# Shaping a nanobody against aspartate 1-decarboxylase

A phenylalanine sits in the C-terminal tail of bacterial aspartate 1-decarboxylase, between an isoleucine and an arginine. The site around it includes a short strand and part of a helix, and mixes hydrophobic side chains with lysines and arginines.

Target sequence: MFRVMCKSKITGASITDKKLYYDGSIGIDKRVIELADILPGEQVHVLNVNNGERFTTYVIEEAPNSGKIILYGPAARMGEEGDELVILSYCMLSPEKCEKFKYKVARLSKQNKIFRAK

Starting nanobody, 124 residues: ELQLVESGGGLVQAGGSLTVSCAASGRNLSDSAMGWSRQAPGKERELVAGILNGGITDYADSVKGRFTISRDNAKNTLYLQMNSLKPEDTAMYYCAAAPEGITTLDADDPNDYWGQGTQVTVSG

Modelled complex:
């Protein structure tokens, strides 16, 4: 038996752009996915705080430290620029590995910054 | 229970250097996001330096090139080397640590851990 466990969470993310006429994915700043322990091509669950939509897509990387979070293709229908997202990834673990398992959280500040300097 | 204790503050002449340190106890912080904030009288608290998961460092523009953050995992201790100090660097300096599993710092998150602070005063 395997359990599907939350592995990674990104919170405070804001949509910066959307491009309807592209292949479906979510583009995320490379630094952000590194801190969240998410790889390019990894499946993610995206939750939109502003409209309550939830969808599954895969991640492509955007330029590091760009602050970009972009909805591509059909995902562009699921939110508007400025909407706040929670982005989750999951892994499959055997029961014995679940006991010590700890998921990673990357909290974003304004403009999707990983470090808030004033 | 995690405790953060800052030390190394003091008086220093403008243009001088000072190192402040933060000793952590109660939890190993080798993989934790840690950083330094400062608060001058009448000002908001400002996050000035961070060392994040994977060793990623970042600095506020006001201190970039002058301050260097580092940590010694064997001693569970965080350092801030401050060079070319200016009177505007005068503040109470606080060590910060994110909760376990949190890979970023956010000065506005009430769940982050904070020390009591160490005073740095730059004269002249």
């Amino acid at each position: 038996m395997f359990r599907v466990m939350c592995k990674s969470k990104i919170t405070g993310a804001s949509i910066t752009d959307k491009k309807l006429y592209y292949d479906g994915s979510i583009g995320i700043d490379k630094r952000v996915i590194e801190l969240a322990d998410i790889l390019p091509g990894e499946q993610v669950h995206v939750l939109n705080v502003n409209n309550g939509e939830r969808f599954t897509t895969y991640v492509i990387e955007e330029a590091p430290n760009s602050g970009k979070i972009i909805l591509y293709g059909p995902a562009a229908r699921m939110g508007e620029e400025g909407d706040e997202l929670v982005i989750l990834s999951y892994c499959m673990l055997s029961p014995e590995k679940c006991e010590k398992f700890k998921y990673k959280v990357a909290r974003l500040s304004k403009q999707n910054k990983i470090f808030r300097a004033k | 229970e995690l405790q953060l204790v800052e030390s190394g503050g003091g008086l220093v002449q403008a243009g001088g250097s000072l190192t402040v340190s933060c000793a952590a106890s109660g939890r190993n912080l080798s993989d934790s996001a840690m950083g330094w904030s400062r608060q001058a009288p009448g000002k908001e608290r400002e996050l000035v330096a961070g060392i994040l998961n994977g060793g990623i460092t970042d600095y506020a523009d006001s201190v970039k090139g002058r301050f260097t953050i580092s940590r010694d995992n064997a001693k569970n201790t965080l350092y801030l080397q401050m060079n070319s100090l200016k009177p505007e660097d005068t503040a109470m300096y606080y060590c910060a640590a994110a909760p376990e599993g949190i890979t970023t710092l956010d000065a506005d998150d009430p769940n982050d851990y904070w020390g009591q602070g160490t005073q740095v005063t730059v004269s002249g």

Residues are numbered sequentially along each chain, not by an antibody scheme. Every structure and verdict here reflects a computed view of the interface rather than a laboratory measurement. Each candidate is made from the running best, initially the starting nanobody, and compared with it.

## N53S

The binder's N53, in CDR2, only grazes target L35 and K104. Predicted binding with N53S holds. Serine grazes the same pair, so exchanging these small polar side chains probably matters little. The running best keeps N53.

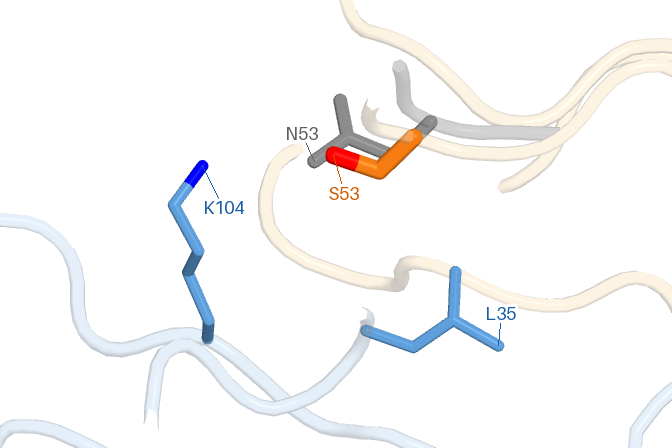
N53S beside target L35 and K104, with the old side chain gray, the new one orange and target residues blue. In every panel, a dashed line is a polar contact in that particular model; the discussion ignores those that don't recur across predictions.

## T103D

In CDR3, T103 rests against target L35 and K104, hydrogen-bonds to the backbones of L35 and V105, and pairs its own backbone with V105. The computed verdict on T103D is strongly detrimental. No reliable pose emerges, plausibly because a carboxylate is costly to bury beside leucine and backbone carbonyls. T103 stays.

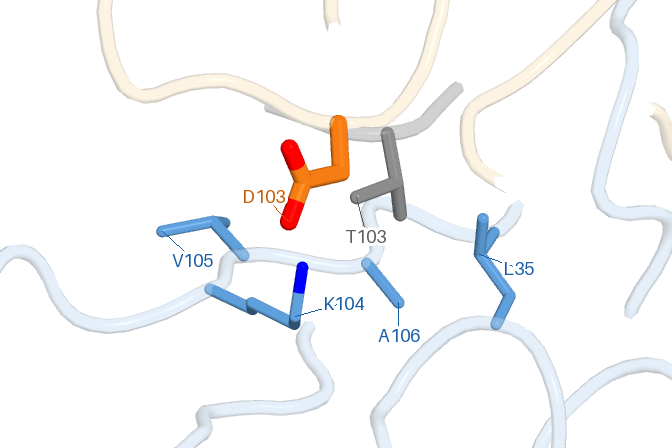
T103D with target L35, K104, V105 and A106.

## D108T

The swap D108T changes a CDR3 residue that forms a salt bridge with target R116. No net effect on binding is predicted. Threonine hardly reaches R116, and binder T104 leaves target I114, but framework residues E46 and L47 gain contacts with target K118 and A117, respectively. These shifts may cancel, and the swap is not kept.

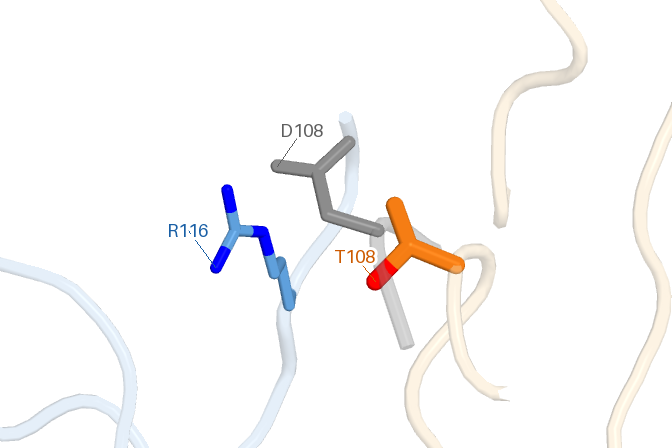
D108T beside target R116.

## G50M

G50, in CDR2, lies just within reach of target F115. Modelled binding with G50M worsens. The complex cannot be placed with confidence, but a long side chain may crowd the space that glycine leaves for the target's ring. G50 stays.

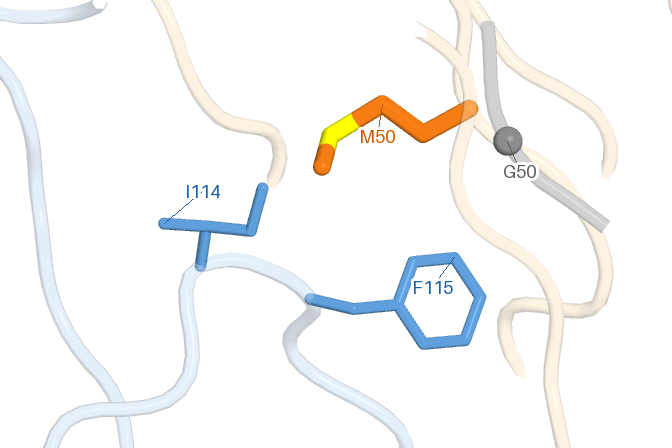
G50M with target I114 and F115.

## I56R and I102G

I56 in CDR2 lies against target R31 and L35, while I102 in CDR3 covers target V105 and R107. The predicted verdict on this pair of swaps is strongly detrimental, and both are dropped. No dependable pose results. Arginine may repel target R31 and glycine removes a hydrophobic side chain, but the effects cannot be separated.

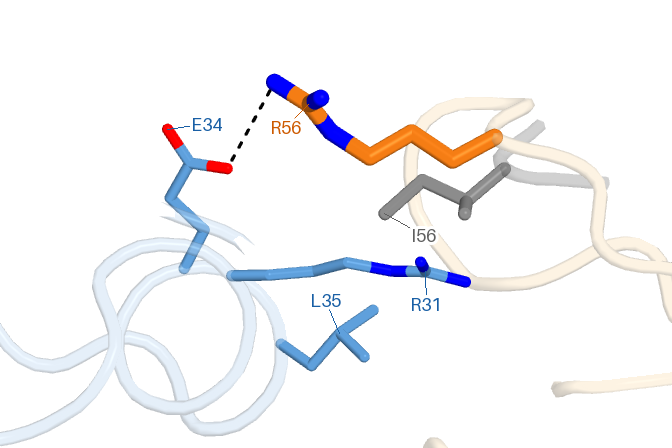
I56R with target R31, E34 and L35.

## D112Q

D112Q neutralizes a CDR3 residue that forms a salt bridge with target R107. What follows is a predicted enhancement of binding. Q112 makes no lasting target contact, and binder T104 loses a hydrogen bond from its backbone to R107, so the contacts do not explain the gain. This candidate becomes the running best.

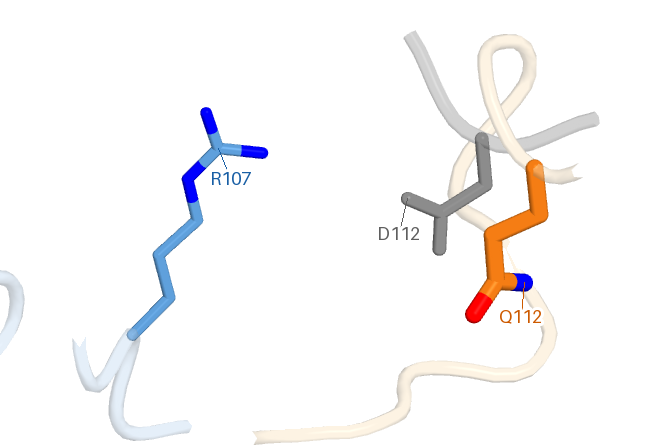
D112Q beside target R107.

## D58E and A107I

D58 in CDR2 touches target F115. A107 in CDR3 pairs its backbone with target R116 and leans on K118. With both swaps, predicted binding improves greatly, and both are carried forward.

E58 reaches target I114 as well as F115, while I107 keeps alanine's contacts and adds target A117. Binder E46 also gains a salt bridge with target K118. The larger side chains probably cover the tail more fully, though neither can be credited alone.

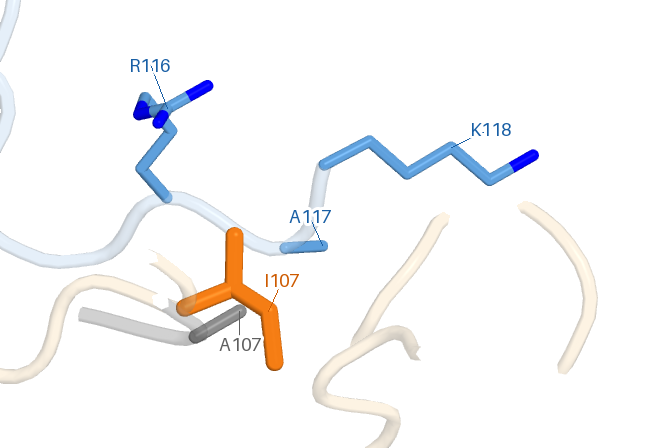
A107I with target R116, A117 and K118.

## N53R

Binder N53 still only brushes target L35 and K104. The computed verdict on N53R is inconsequential. Arginine packs against both and against target D37, forms a salt bridge with D37, and hydrogen-bonds to the backbone of target E34. Its charge also lies close to that of K104, which may offset those gains. N53 stays.

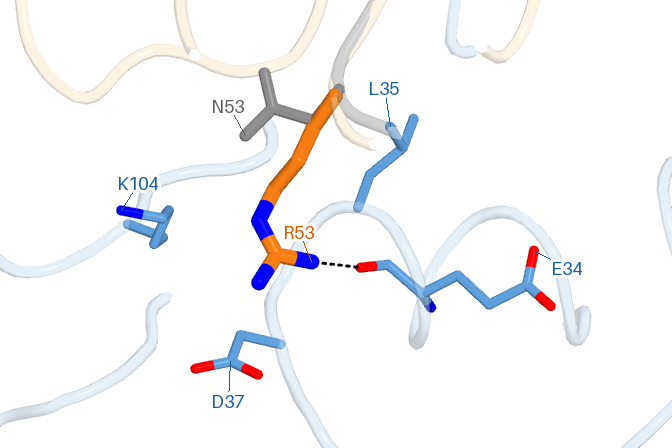
N53R with target E34, L35, D37 and K104.

## I56Q and E58Y

This candidate changes two CDR2 residues: I56, which contacts target R31 and L35, and E58, which contacts target I114 and F115. The expected consequence is impaired binding. Q56 hydrogen-bonds to R31 but loses L35, while Y58 keeps glutamate's partners. Lost hydrophobic contact is a possible cause, although tyrosine may share the blame. Neither swap is kept.

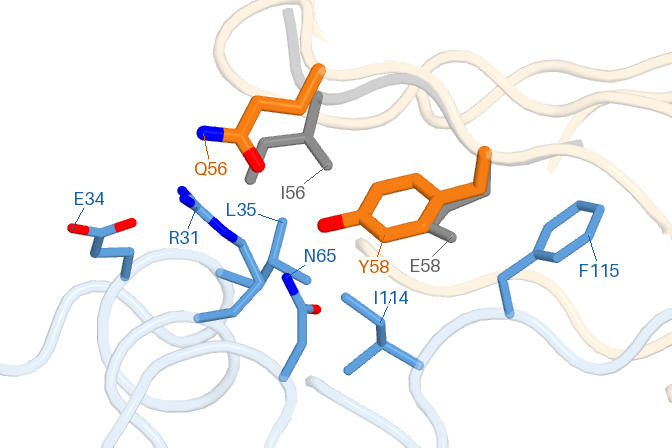
I56Q and E58Y with target residues including R31, L35, I114 and F115.

## G50I and I102Q

Binder G50 skims target F115, and binder I102 lies across target V105 and R107. Predicted binding with G50I and I102Q worsens, so both are dropped.

I50 presses on F115, while Q102 retains only V105. Binder L52 and I56 lose target I114 and L35, respectively, and binder E46 trades its salt bridge for contact with target A117. Bulk at position 50 may displace CDR2, but the glutamine could also contribute.

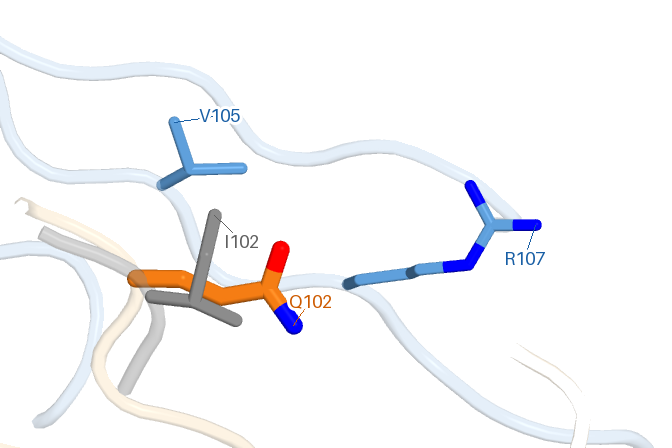
I102Q with target V105 and R107.

## T103L

Binder T103 sits against target L35 and K104, hydrogen-bonded to the target backbone at L35 and V105. The modelled verdict on T103L is strongly detrimental. There is no trustworthy pose to inspect. Leucine may give up threonine's side-chain hydrogen bonds without supplying a compensating fit. The running best is unchanged.

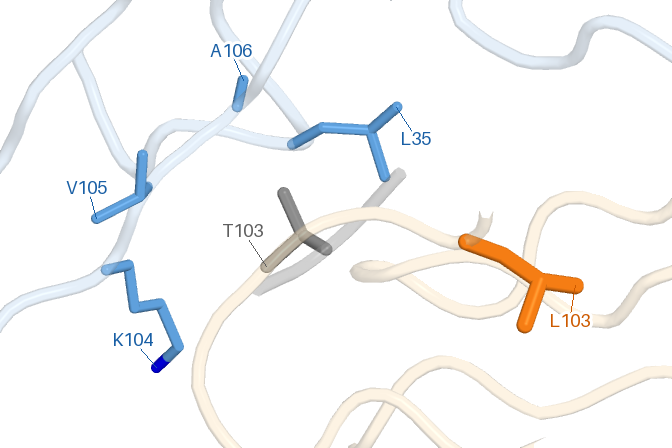
T103L laid onto the earlier design's pose, with target L35, K104, V105 and A106.

## G50F and D106S

These swaps alter binder G50, at the edge of target F115, and CDR3's D106, which hydrogen-bonds to target S109 and forms a salt bridge with target R116. A large impairment of binding is predicted, and neither is kept.

S106 loses both bonds. F50 contacts target L35 and F115, and its neighbours rearrange: binder T57 and E58 engage target R31 as I56 leaves it, and binder L52 loses target I114. Binder E46 also loses its salt bridge. Crowding and lost polar contacts may both contribute.

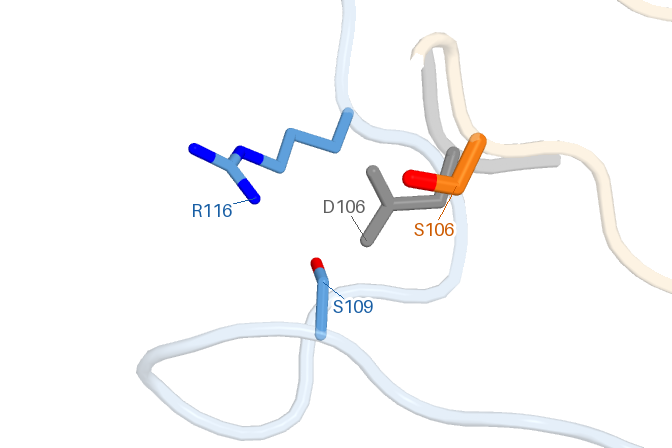
D106S with target S109 and R116.

## T103W

Binder T103 offers its hydroxyl to the target backbone while nestling against target L35 and K104. Predicted binding with T103W improves, making this candidate the running best.

Tryptophan loses the side-chain hydrogen bonds but keeps the packing and the backbone pairing with target V105. Binder N53 now packs against L35 and K104 and bonds to the L35 backbone, although binder I56 leaves target R31. A broad, flat ring may repay the lost bonds in a way that leucine and aspartate cannot.

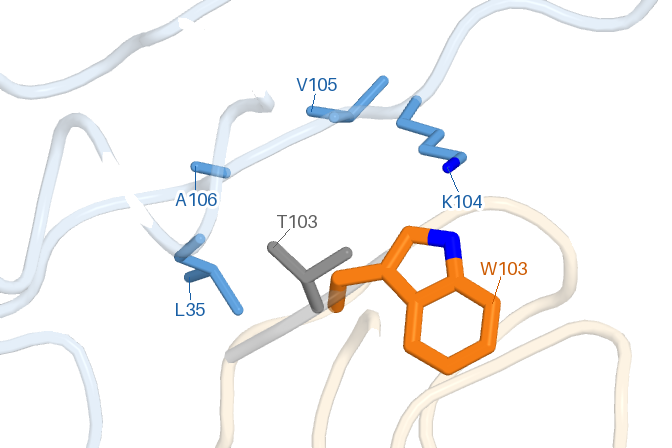
T103W with target L35, K104, V105 and A106.

## L105R

L105, in CDR3, pairs its backbone with target I114 and R116 and sets its side chain against F115. The computed verdict on L105R is strongly detrimental. The pose becomes uncertain, plausibly because a charged group suits this hydrophobic contact poorly. L105 stays.

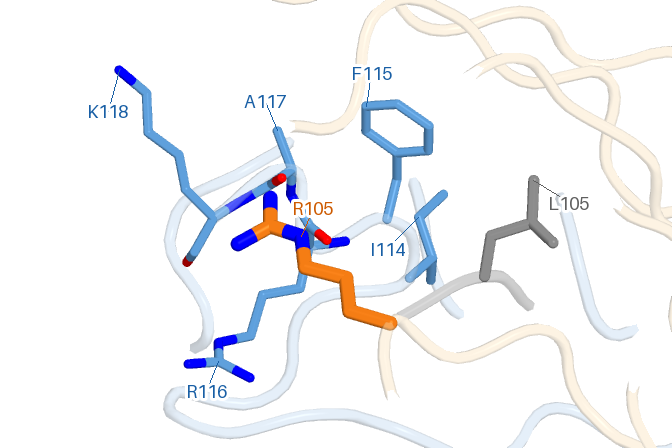
L105R laid onto the earlier design's pose, with target I114 through K118.

## N53R and W103L

Binder N53 now packs against and hydrogen-bonds to target L35 and K104, the pair on which W103 also rests. Changing them by N53R and W103L brings a large predicted impairment, with no reliable pose. Leucine is the likelier cause, given its earlier result, but N53 now has more contacts to lose. Both swaps are dropped.

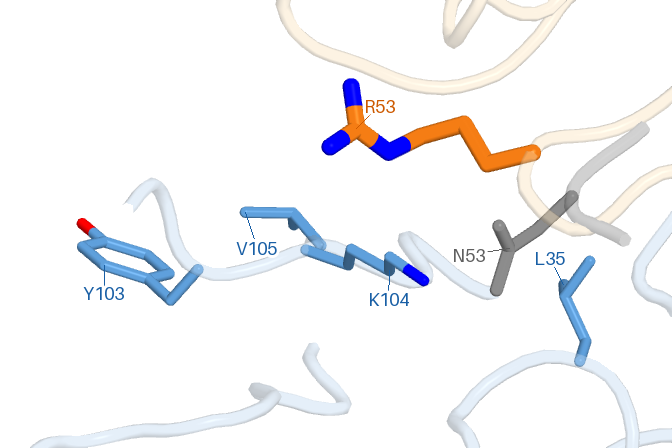
N53R laid onto the earlier design's pose, with target L35, Y103, K104 and V105.

## D58E, T103W, A107I and D112Q together

The best design overall carries these four swaps. It has a confidently modelled interface and is predicted to bind far better than the start.

Final sequence: ELQLVESGGGLVQAGGSLTVSCAASGRNLSDSAMGWSRQAPGKERELVAGILNGGITEYADSVKGRFTISRDNAKNTLYLQMNSLKPEDTAMYYCAAAPEGIWTLDIDDPNQYWGQGTQVTVSG

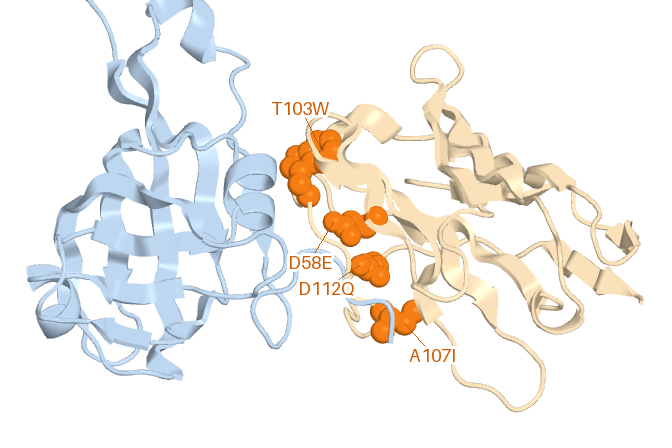
The final complex, with the target pale blue, the binder pale orange and side chains that differ from the start as orange spheres.

In the model, CDR3 carries much of the interface. Binder G101 and W103 pair with the backbone of target V105, while binder L105 and I107 pair with the backbone of the tail. The predictions favor tryptophan at binder position 103, leucine at 105, and isoleucine at 107 together with glutamate at 58. They also support keeping binder I56, I102 and D106, though only through paired swaps.

Acidic binder residues complement the target's lysines and arginines, but not every salt bridge helps predicted binding: D108 can be replaced, and glutamine is preferred at 112. Binder position 53 tolerates serine or arginine, at least alongside T103. The predictions argue against aspartate or leucine at 103, arginine at 105, and bulky side chains at 50, where glycine appears to leave room for target F115.